# Mutating an antibody Fv against an SCP2 domain protein

The target was an SCP2 sterol-binding domain-containing protein from Actinomycetota: MSKYLTQEWLDETGKMADSQPERPGASARMQYVITGGPEGDIKYYWILENGKILESKLGELPDSDFTMTLTYDDSVKVQKGELDANAAFMQGRMKVTGNMGKLMTLMPLTNSPEYKALQEEIREITEY

The starting Fv, numbered sequentially along each chain: VH: QVQLQQSGPRLVRPSQTLSLTCAISGDSDPTTAYVYSWIRQSPSRGLEWLGRTASQFPWRNDYAVSVKSRITVNPDTSRNQFTLQLNSVTPEDTALYYCARISRYDLGDAFAYWGQGTLVTVSS VL: QSALTQPASVSGSPGQSITISCTGTSSDVGRYDYVSWYQQHPDKAPKVLLYDVSKRPSGVSSRFSGSKSGNTASLTISGLQAEDQADYHCSSYASPYELVFGGGTKLTVL

Folding the sequences together gives this model.
């Protein structure tokens, strides 16, 4: 069990993602900004190359392709599967800034059965 | 500040298509994706949310069940505007039509920005 | 018929508190904590008062408060003032992708 939004949580979830299939062209530098949490505002990022996570760390990524910003409370609902990420965007609960074309190239990955199974595994090891 | 300016006809005949345009100005961040809605208001039904689209790349639109078979909402990013098309109108579609934008993430789903409204009459 | 039920009108005197109800179902108001309230003066577009049941945007008076119990959300206006005379609308999601409004309530300040 790892606490949500810690480096330990990012390290564990990154290891769990090693089993994901390679997906040519699914590459992006993805920044997250989570606001208003119990520990304040938290930034973290993923570097994805052909469907594989090369790096996931707390902090700000220079040259990010796009940034996703949401409140802590909404991020927890998304993480728990109580709020679909696409719904969060369309409801205005998630701000998306940057290269939307890069974001769209990731849609086949995020809709895949392998990615959905990974998200369920991550929920099982996550504490809040 | 962000302003939403509406244009379109004020009188439409039954069975025709109602077309409205909402032009966005004052937004200085062209890299942020925004979500825009059409909402109408009538004395008999009050406010009705009709549908929404995203700016920048319109991969998803959502529509109210009551109009889903007749409505299209299209972004036009190159002209910084978006449109409503409502097909096969009847007098029951007579209403004051608003375009609106949600705030970013910090007011949940609340509509912080509204156009001036366009009263559309559907009559023969 | 609007998807959410509000009283058609309410009235109160300056200084009083009033409450406006917004009743839905277990599939909307009872399902989600995504209730918003709007104030609308004559010939004006609606203005947001509350979101997420009870949260107030910056610049909205603390006289406006919100709550929810079961399938009913409530807007309470304390210390009623003449400028509070307006129409009030509630909204909720009926699914993650469909928003619905109440029929509206006309508040008269006597």
């Amino acid at each position: 069990m790892s606490k949500y939004l810690t480096q330990e949580w990012l390290d564990e979830t990154g290891k769990m993602a090693d089993s994901q299939p390679e997906r040519p062209g699914a590459s992006a530098r993805m920044q997250y900004v989570i606001t208003g949490g119990p520990e304040g505002d938290i930034k973290y990022y993923w570097i994805l190359e052909n469907g594989k996570i090369l790096e996931s760390k707390l902090g700000e990524l220079p040259d990010s392709d796009f940034t996703m910003t949401l409140t802590y409370d909404d991020s927890v609902k998304v993480q728990k599967g109580e709020l679909d990420a696409n719904a969060a965007f369309m409801q205005g609960r998630m701000k998306v800034t940057g290269n939307m074309g890069k974001l769209m190239t990731l849609m086949p990955l995020t809709n895949s059965p392998e990615y959905k199974a990974l998200q369920e595994e991550i929920r099982e090891i996550t504490e809040y | 500040q962000v302003q939403l300016q509406q244009s379109g006809p004020r009188l439409v005949r039954p069975s025709q298509t109602l077309s409205l345009t909402c032009a966005i100005s004052g937004d200085s961040d062209p890299t942020t994706a925004y979500v825009y809605s059409w909402i109408r208001q009538s004395p008999s039904r009050g406010l009705e949310w009709l549908g929404r689209t995203a700016s920048q790349f319109p991969w998803r639109n959502d529509y109210a069940v009551s109009v889903k078979s007749r409505i299209t909402v299209n972004p036009d990013t190159s002209r910084n505007q978006f449109t409503l098309q409502l097909n096969s109108v009847t007098p029951e579609d007579t209403a004051l039509y608003y375009c609106a934008r949600i705030s970013r993430y910090d007011l949940g789903d609340a509509f912080a920005y509204w156009g001036q409204g366009t009263l559309v009459t559907v009559s023969s | 018929q609007s998807a959410l039920t509000q009283p058609a009108s309410v009235s109160g005197s300056p200084g009083q508190s009033i409450t406006i109800s917004c009743t839905g179902t277990s599939s909307d108001v009872g399902r989600y904590d995504y209730v918003s309230w709007y104030q609308q003066h004559p010939d004006k577009a609606p203005k947001v008062l509350l979101y997420d049941v009870s949260k107030r945007p910056s610049g909205v008076s603390s006289r406006f408060s919100g709550s929810k119990s079961g399938n009913t959300a409530s807007l309470t206006i304390s210390g009623l003032q003449a400028e509070d005379q307006a129409d009030y609308h509630c909204s909720s999601y009926a699914s993650p992708y469909e928003l619905v409004f109440g029929g509206g309530t006309k508040l008269t300040v006597l």

All structures and binding outcomes here were predicted by a model, and none was measured in an experiment.

Step 1. Heavy-chain Arg60 to Leu with light-chain Pro96 to Asp: a predicted improvement, and the new incumbent. Arg60 had only grazed target Met90, whereas leucine settled against Asn86, Phe89 and Met90, a largely hydrophobic patch. Asp96 kept the backbone hydrogen bond to target Gln91, added one to the Asp84 backbone and met Leu83 and Ala87. Either mutation could have supplied the gain.

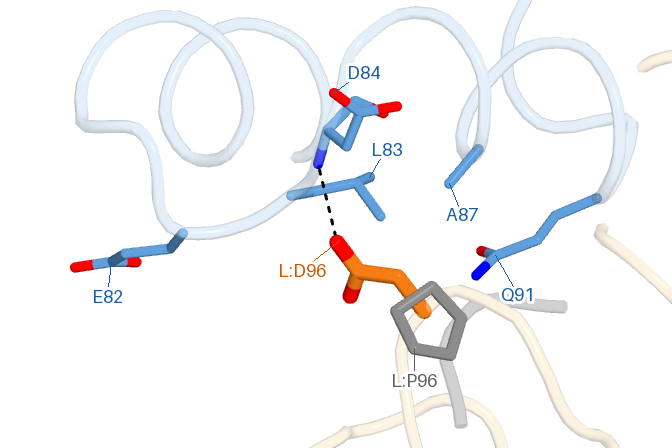
Light-chain Pro96 to Asp, with the old side chain gray, the new one orange, and target residues including Leu83, Asp84, Ala87 and Gln91 blue. In every panel, a dashed line is a polar contact in that particular model; the discussion ignores those that don't recur across predictions.

Step 2. Heavy-chain Ala33 to Val with light-chain Ser95 to Thr was predicted to bind more loosely than the incumbent. Val33 preserved alanine's contacts with target Phe89, Val96 and Met100, while Thr95 gave up a faint touch on target Gln91. Neighbouring light-chain Asp96 lost its hold on target Asp84 and Ala87, so the cost may have been indirect.

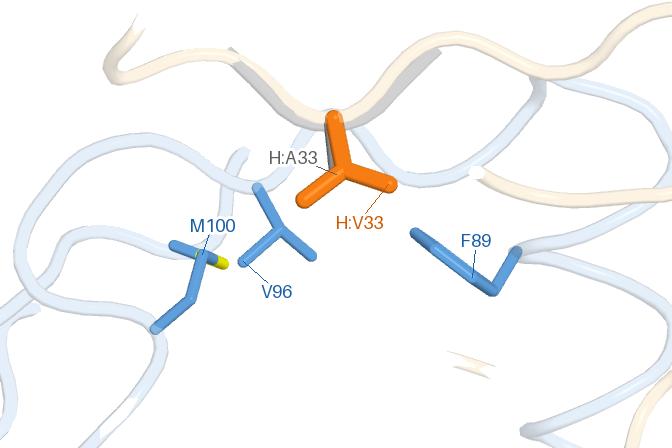
Heavy-chain Ala33 to Val beside target Phe89, Val96 and Met100.

Step 3. For heavy-chain Thr32 to Trp and Asp109 to Gln, the predicted change in binding was a large decrease. Thr32 had rested against target Lys95 and Thr97, and Asp109 had formed a salt bridge with target Arg93. The model could not place the variant reliably, leaving crowding by tryptophan as only a guess.

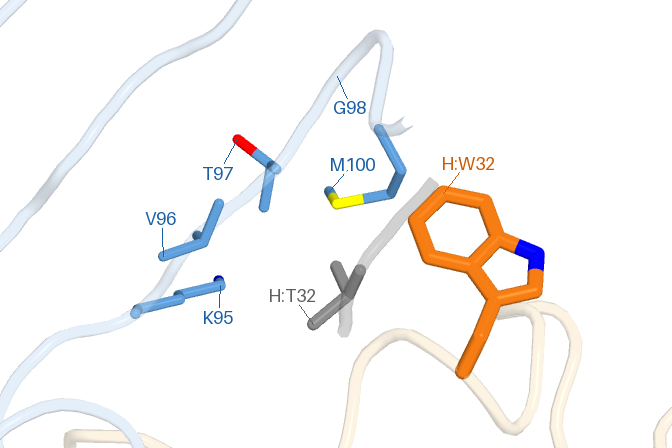
Heavy-chain Thr32 to Trp, overlaid on the earlier pose near target Lys95, Val96 and Thr97.

Step 4. Computed against the incumbent, light-chain Arg31 to Thr came out strongly negative for binding. Arginine had hydrogen bonded to the backbone of target Glu82; threonine, presumably too short, found no lasting contact. Light-chain Tyr34 also lost its hydrogen bond to target Asp74.

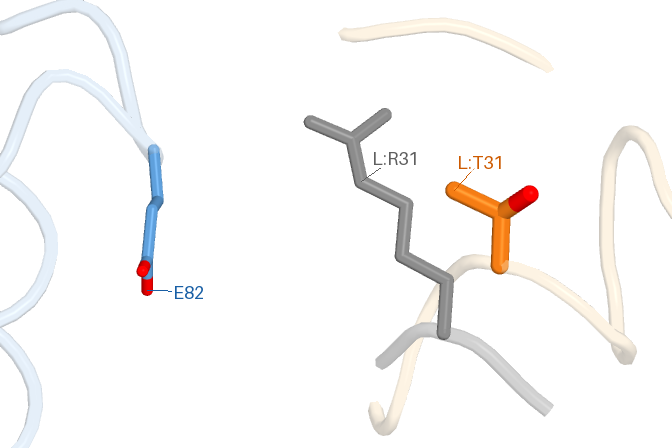
Light-chain Arg31 to Thr beside target Glu82.

Step 5. Heavy-chain Thr53 to Gly with light-chain Asp96 to Ser: a large predicted impairment. Thr53 had merely brushed target Met90, while Asp96 had engaged target Leu83, Asp84, Ala87 and Gln91. No trustworthy pose emerged, so the contacts could not explain the result, though glycine may have loosened its loop.

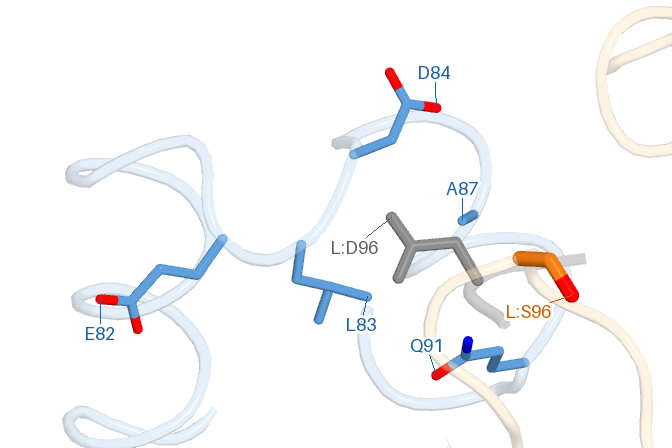
Light-chain Asp96 to Ser, overlaid on the earlier pose near target Leu83, Asp84, Ala87 and Gln91.

Step 6. Heavy-chain Ile102 to Val with Asp109 to Gly was predicted to bind more tightly and became the incumbent. Valine stayed against target Gly92. Gly109 gave up the salt bridge to target Arg93, but the backbone of heavy-chain Gly108 now hydrogen bonded to that residue. The smaller pair may have let CDR-H3 sit more comfortably, though their contributions were not separated.

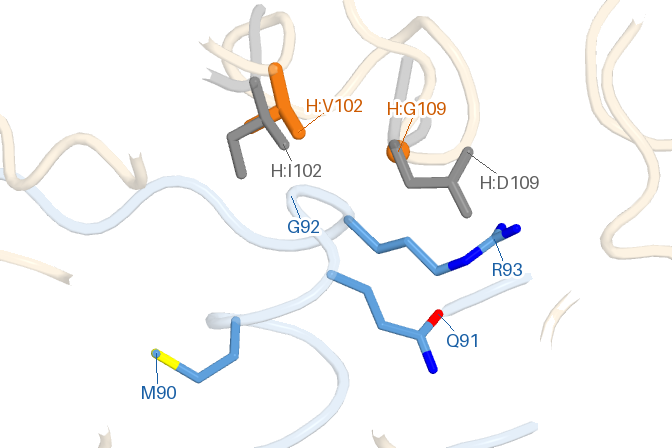
Heavy-chain Ile102 to Val and Asp109 to Gly beside target Gln91, Gly92 and Arg93.

Step 7. For heavy-chain Val35 to Ile with light-chain Tyr32 to Leu, predicted binding was essentially unchanged, and the incumbent stayed. Isoleucine lay against target Phe89 and Met90 just as valine had. Leu32 lacked tyrosine's hydrogen bond to the backbone of target Glu82, suggesting that this bond was dispensable.

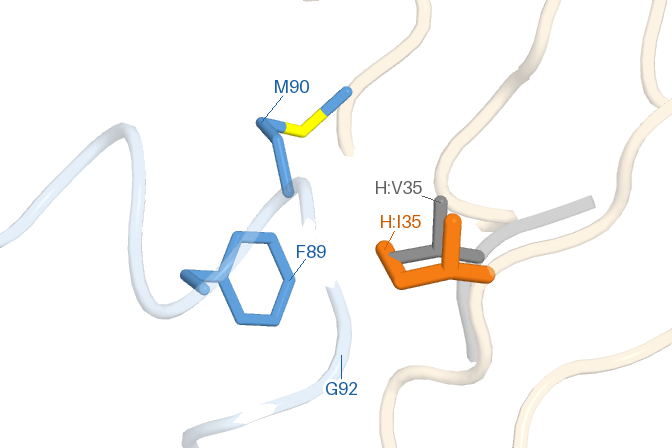
Heavy-chain Val35 to Ile beside target Phe89, Met90 and Gly92.

Step 8. Computed against the incumbent, heavy-chain Tyr105 to Leu was flat for binding. The ring had spread across target Thr35, Thr69, Leu70, Thr71, Met94 and Lys95. Leucine covered less of that surface but reached target Arg93 and formed a backbone hydrogen bond with Gly92, perhaps an even trade.

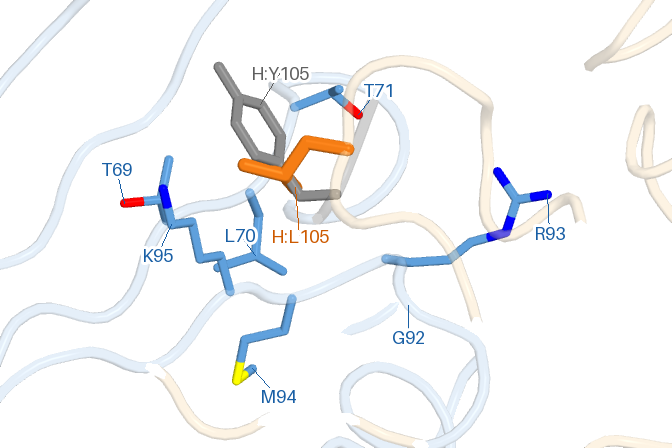
Heavy-chain Tyr105 to Leu among target Thr69, Leu70, Gly92, Arg93 and Lys95.

Step 9. Light-chain Tyr32 to Met: a predicted wash. The hydrogen bond to the backbone of target Glu82 disappeared, and methionine made no consistent contact in its place. As in step 7, the tyrosine appeared to contribute little.

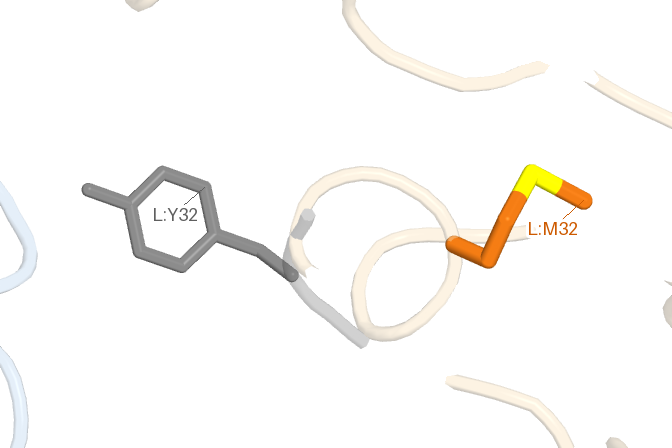
Light-chain Tyr32 to Met, with the old binder overlaid on the new pose and no target residue near enough to draw.

Step 10. Heavy-chain Thr32 to His with Ala54 to Phe was predicted to bind far more loosely than the incumbent. Phe54 retained contact with target Phe89 and Met90, and His32 added a hydrogen bond to the backbone of target Val96. However, heavy-chain Thr31 and Ala33 lost their backbone pairing with target Gly98 and Val96. Peeling CDR-H1 from that strand was a plausible cause, with either mutation potentially responsible.

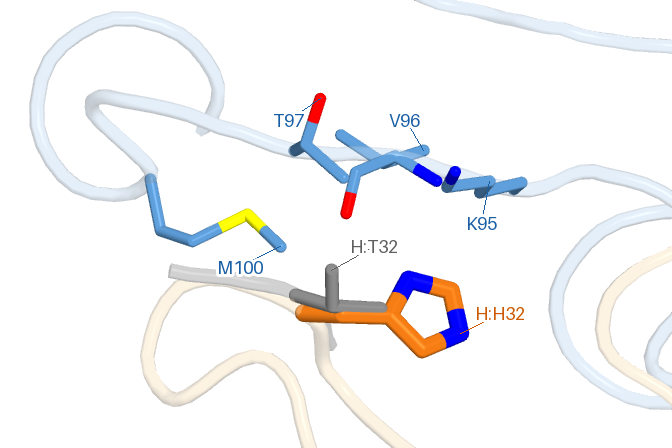
Heavy-chain Thr32 to His beside target Lys95, Val96, Thr97 and Met100.

Step 11. For light-chain Asp96 to Tyr and Tyr97 to His, the model predicted no appreciable change in binding. Tyr96 hydrogen bonded to the backbone of target Glu82 and lay along Leu83, Asp84 and Ala87. His97 lost the old tyrosine's contacts with target Asp84, Asn86, Ala87 and Met90. Gains and losses may have cancelled.

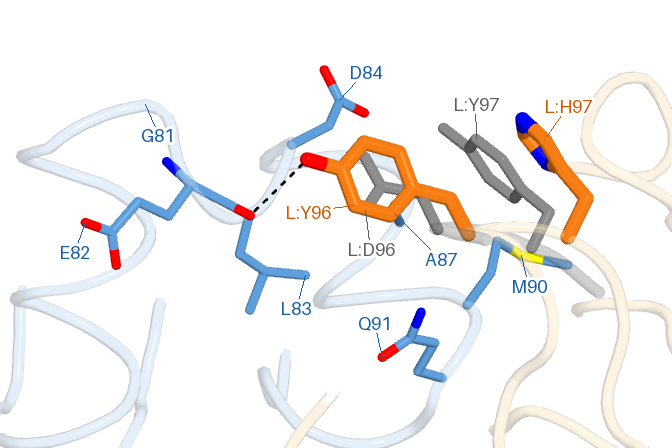
Light-chain Asp96 to Tyr and Tyr97 to His near target Glu82, Asp84, Ala87 and Met90.

Step 12. Computed against the incumbent, light-chain Tyr34 to Asp came out level. Tyrosine had leaned on target Lys77, Leu83 and Arg93, while aspartate scarcely reached Arg93 and formed no salt bridge. The ring's packing apparently mattered little in this design.

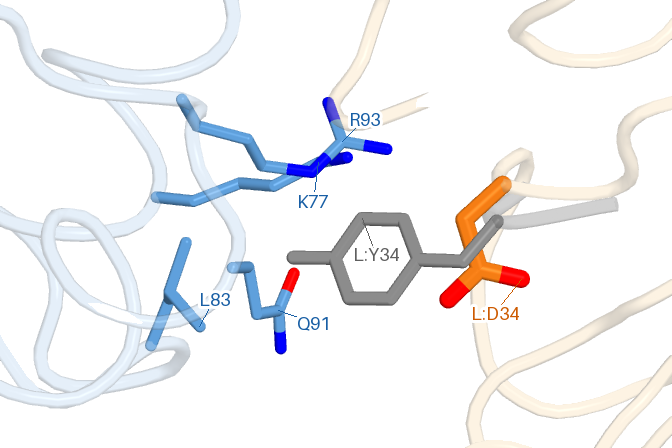
Light-chain Tyr34 to Asp near target Lys77, Leu83 and Arg93.

Step 13. Heavy-chain Leu60 to Phe with light-chain Tyr97 to Met: a wash in predicted binding. Phe60 only skimmed target Met90, where leucine had fitted against Asn86 and Met90, and Met97 kept none of tyrosine's contacts. Heavy-chain Arg52 gained a hydrogen bond to the backbone of target Met90, but the contacts did not fully explain why the losses were tolerated.

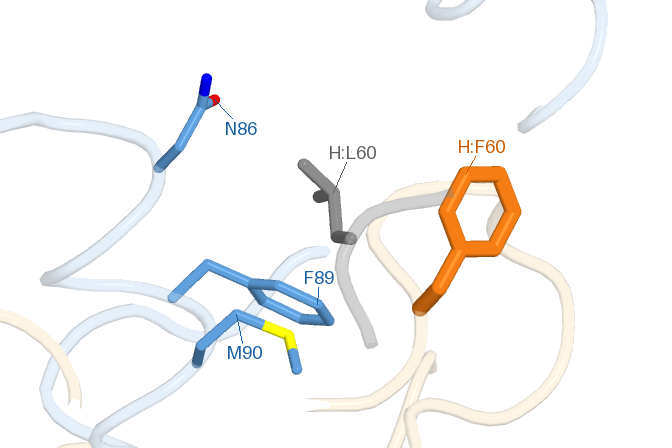
Heavy-chain Leu60 to Phe beside target Asn86, Phe89 and Met90.

Step 14. Heavy-chain Arg104 to Gln was predicted to bind more tightly and took over as the incumbent. Arginine had held its positive charge close to target Lys95. Neutral glutamine still lay against that lysine and also hydrogen bonded to the backbone of target Phe89 and Met94. Both the relief of repulsion and the new bonds probably helped.

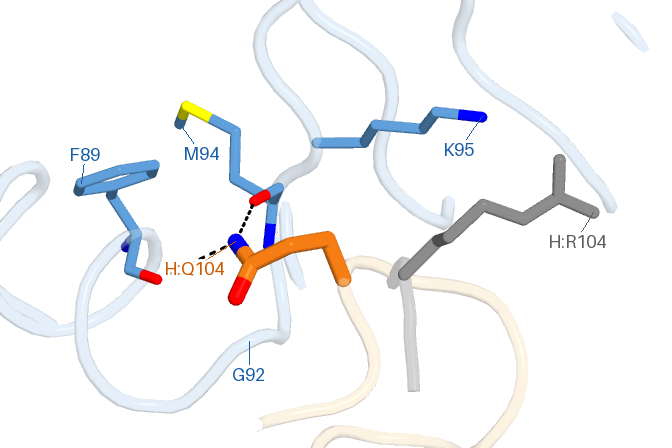
Heavy-chain Arg104 to Gln beside target Phe89, Met94 and Lys95.

Step 15. For heavy-chain Val35 to Phe, the predicted change in binding was a decrease. The ring still met target Phe89 and Met90, but heavy-chain Ala54 and Arg52 lost their respective contacts with those residues. Since isoleucine had been tolerated in step 7, the site seemed to have room for only a little extra bulk.

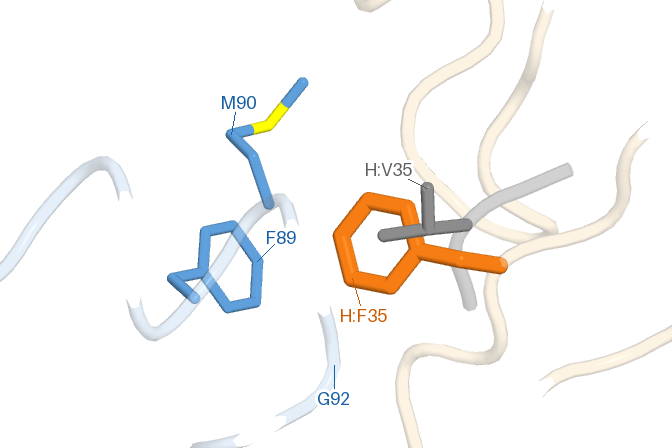
Heavy-chain Val35 to Phe beside target Phe89, Met90 and Gly92.

Step 16. Computed against the incumbent, heavy-chain Gly109 to Glu was negative for binding. Where glycine had hardly touched the target, glutamate formed a salt bridge with its Arg93. Yet heavy-chain Gln104 lost its hydrogen bonds to target Phe89 and Met94, suggesting that accommodating the side chain cost CDR-H3 more than the charge pair returned.

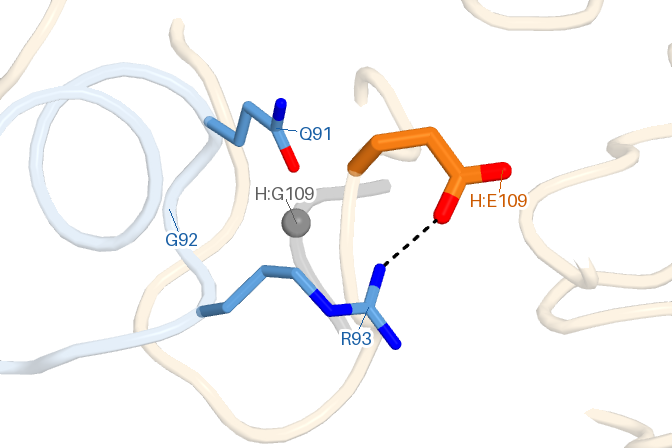
Heavy-chain Gly109 to Glu beside target Gln91, Gly92 and Arg93.

The best design was the incumbent from step 14, predicted to bind far better than the start. It carried heavy-chain Arg60 to Leu, Ile102 to Val, Arg104 to Gln and Asp109 to Gly, plus light-chain Pro96 to Asp.

Its sequence: VH: QVQLQQSGPRLVRPSQTLSLTCAISGDSDPTTAYVYSWIRQSPSRGLEWLGRTASQFPWLNDYAVSVKSRITVNPDTSRNQFTLQLNSVTPEDTALYYCARVSQYDLGGAFAYWGQGTLVTVSS VL: QSALTQPASVSGSPGQSITISCTGTSSDVGRYDYVSWYQQHPDKAPKVLLYDVSKRPSGVSSRFSGSKSGNTASLTISGLQAEDQADYHCSSYASDYELVFGGGTKLTVL

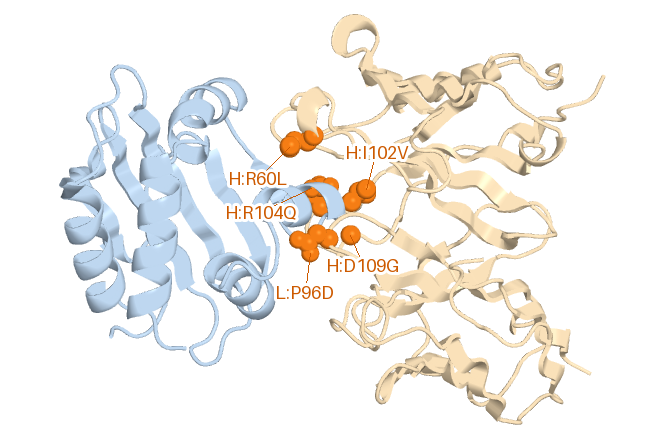
The whole final complex, with the target pale blue, the binder pale orange and side chains that differ from the start as orange spheres.

The predictions favored a binder that covered the target's hydrophobic helical surface and hydrogen bonded to its exposed backbone. Heavy-chain Val35, Ala54, Phe57, Trp59 and Leu60 together covered target Phe89, Met90, Met100, Leu103, Met104 and Met107, with a modest aliphatic side chain preferred at heavy-chain 35. Small heavy-chain residues at 31 to 33 lay along target Val96 to Gly98. Every variant that enlarged heavy-chain 32 or 33 fared worse, although each carried a second mutation.

In CDR-H3, the model preferred a neutral, polar side chain at heavy-chain 104 to a positive charge beside target Lys95, and glycine at 109 to an acid paired with target Arg93. It also favored keeping the long light-chain Arg31 near target Glu82, whereas light-chain 32 and 34 and heavy-chain 105 tolerated the replacements tried. The changes to avoid, by these predictions, were shortening that arginine, crowding target Phe89 and Met90, and gaining a side-chain contact at the expense of hydrogen bonds to the target's backbone.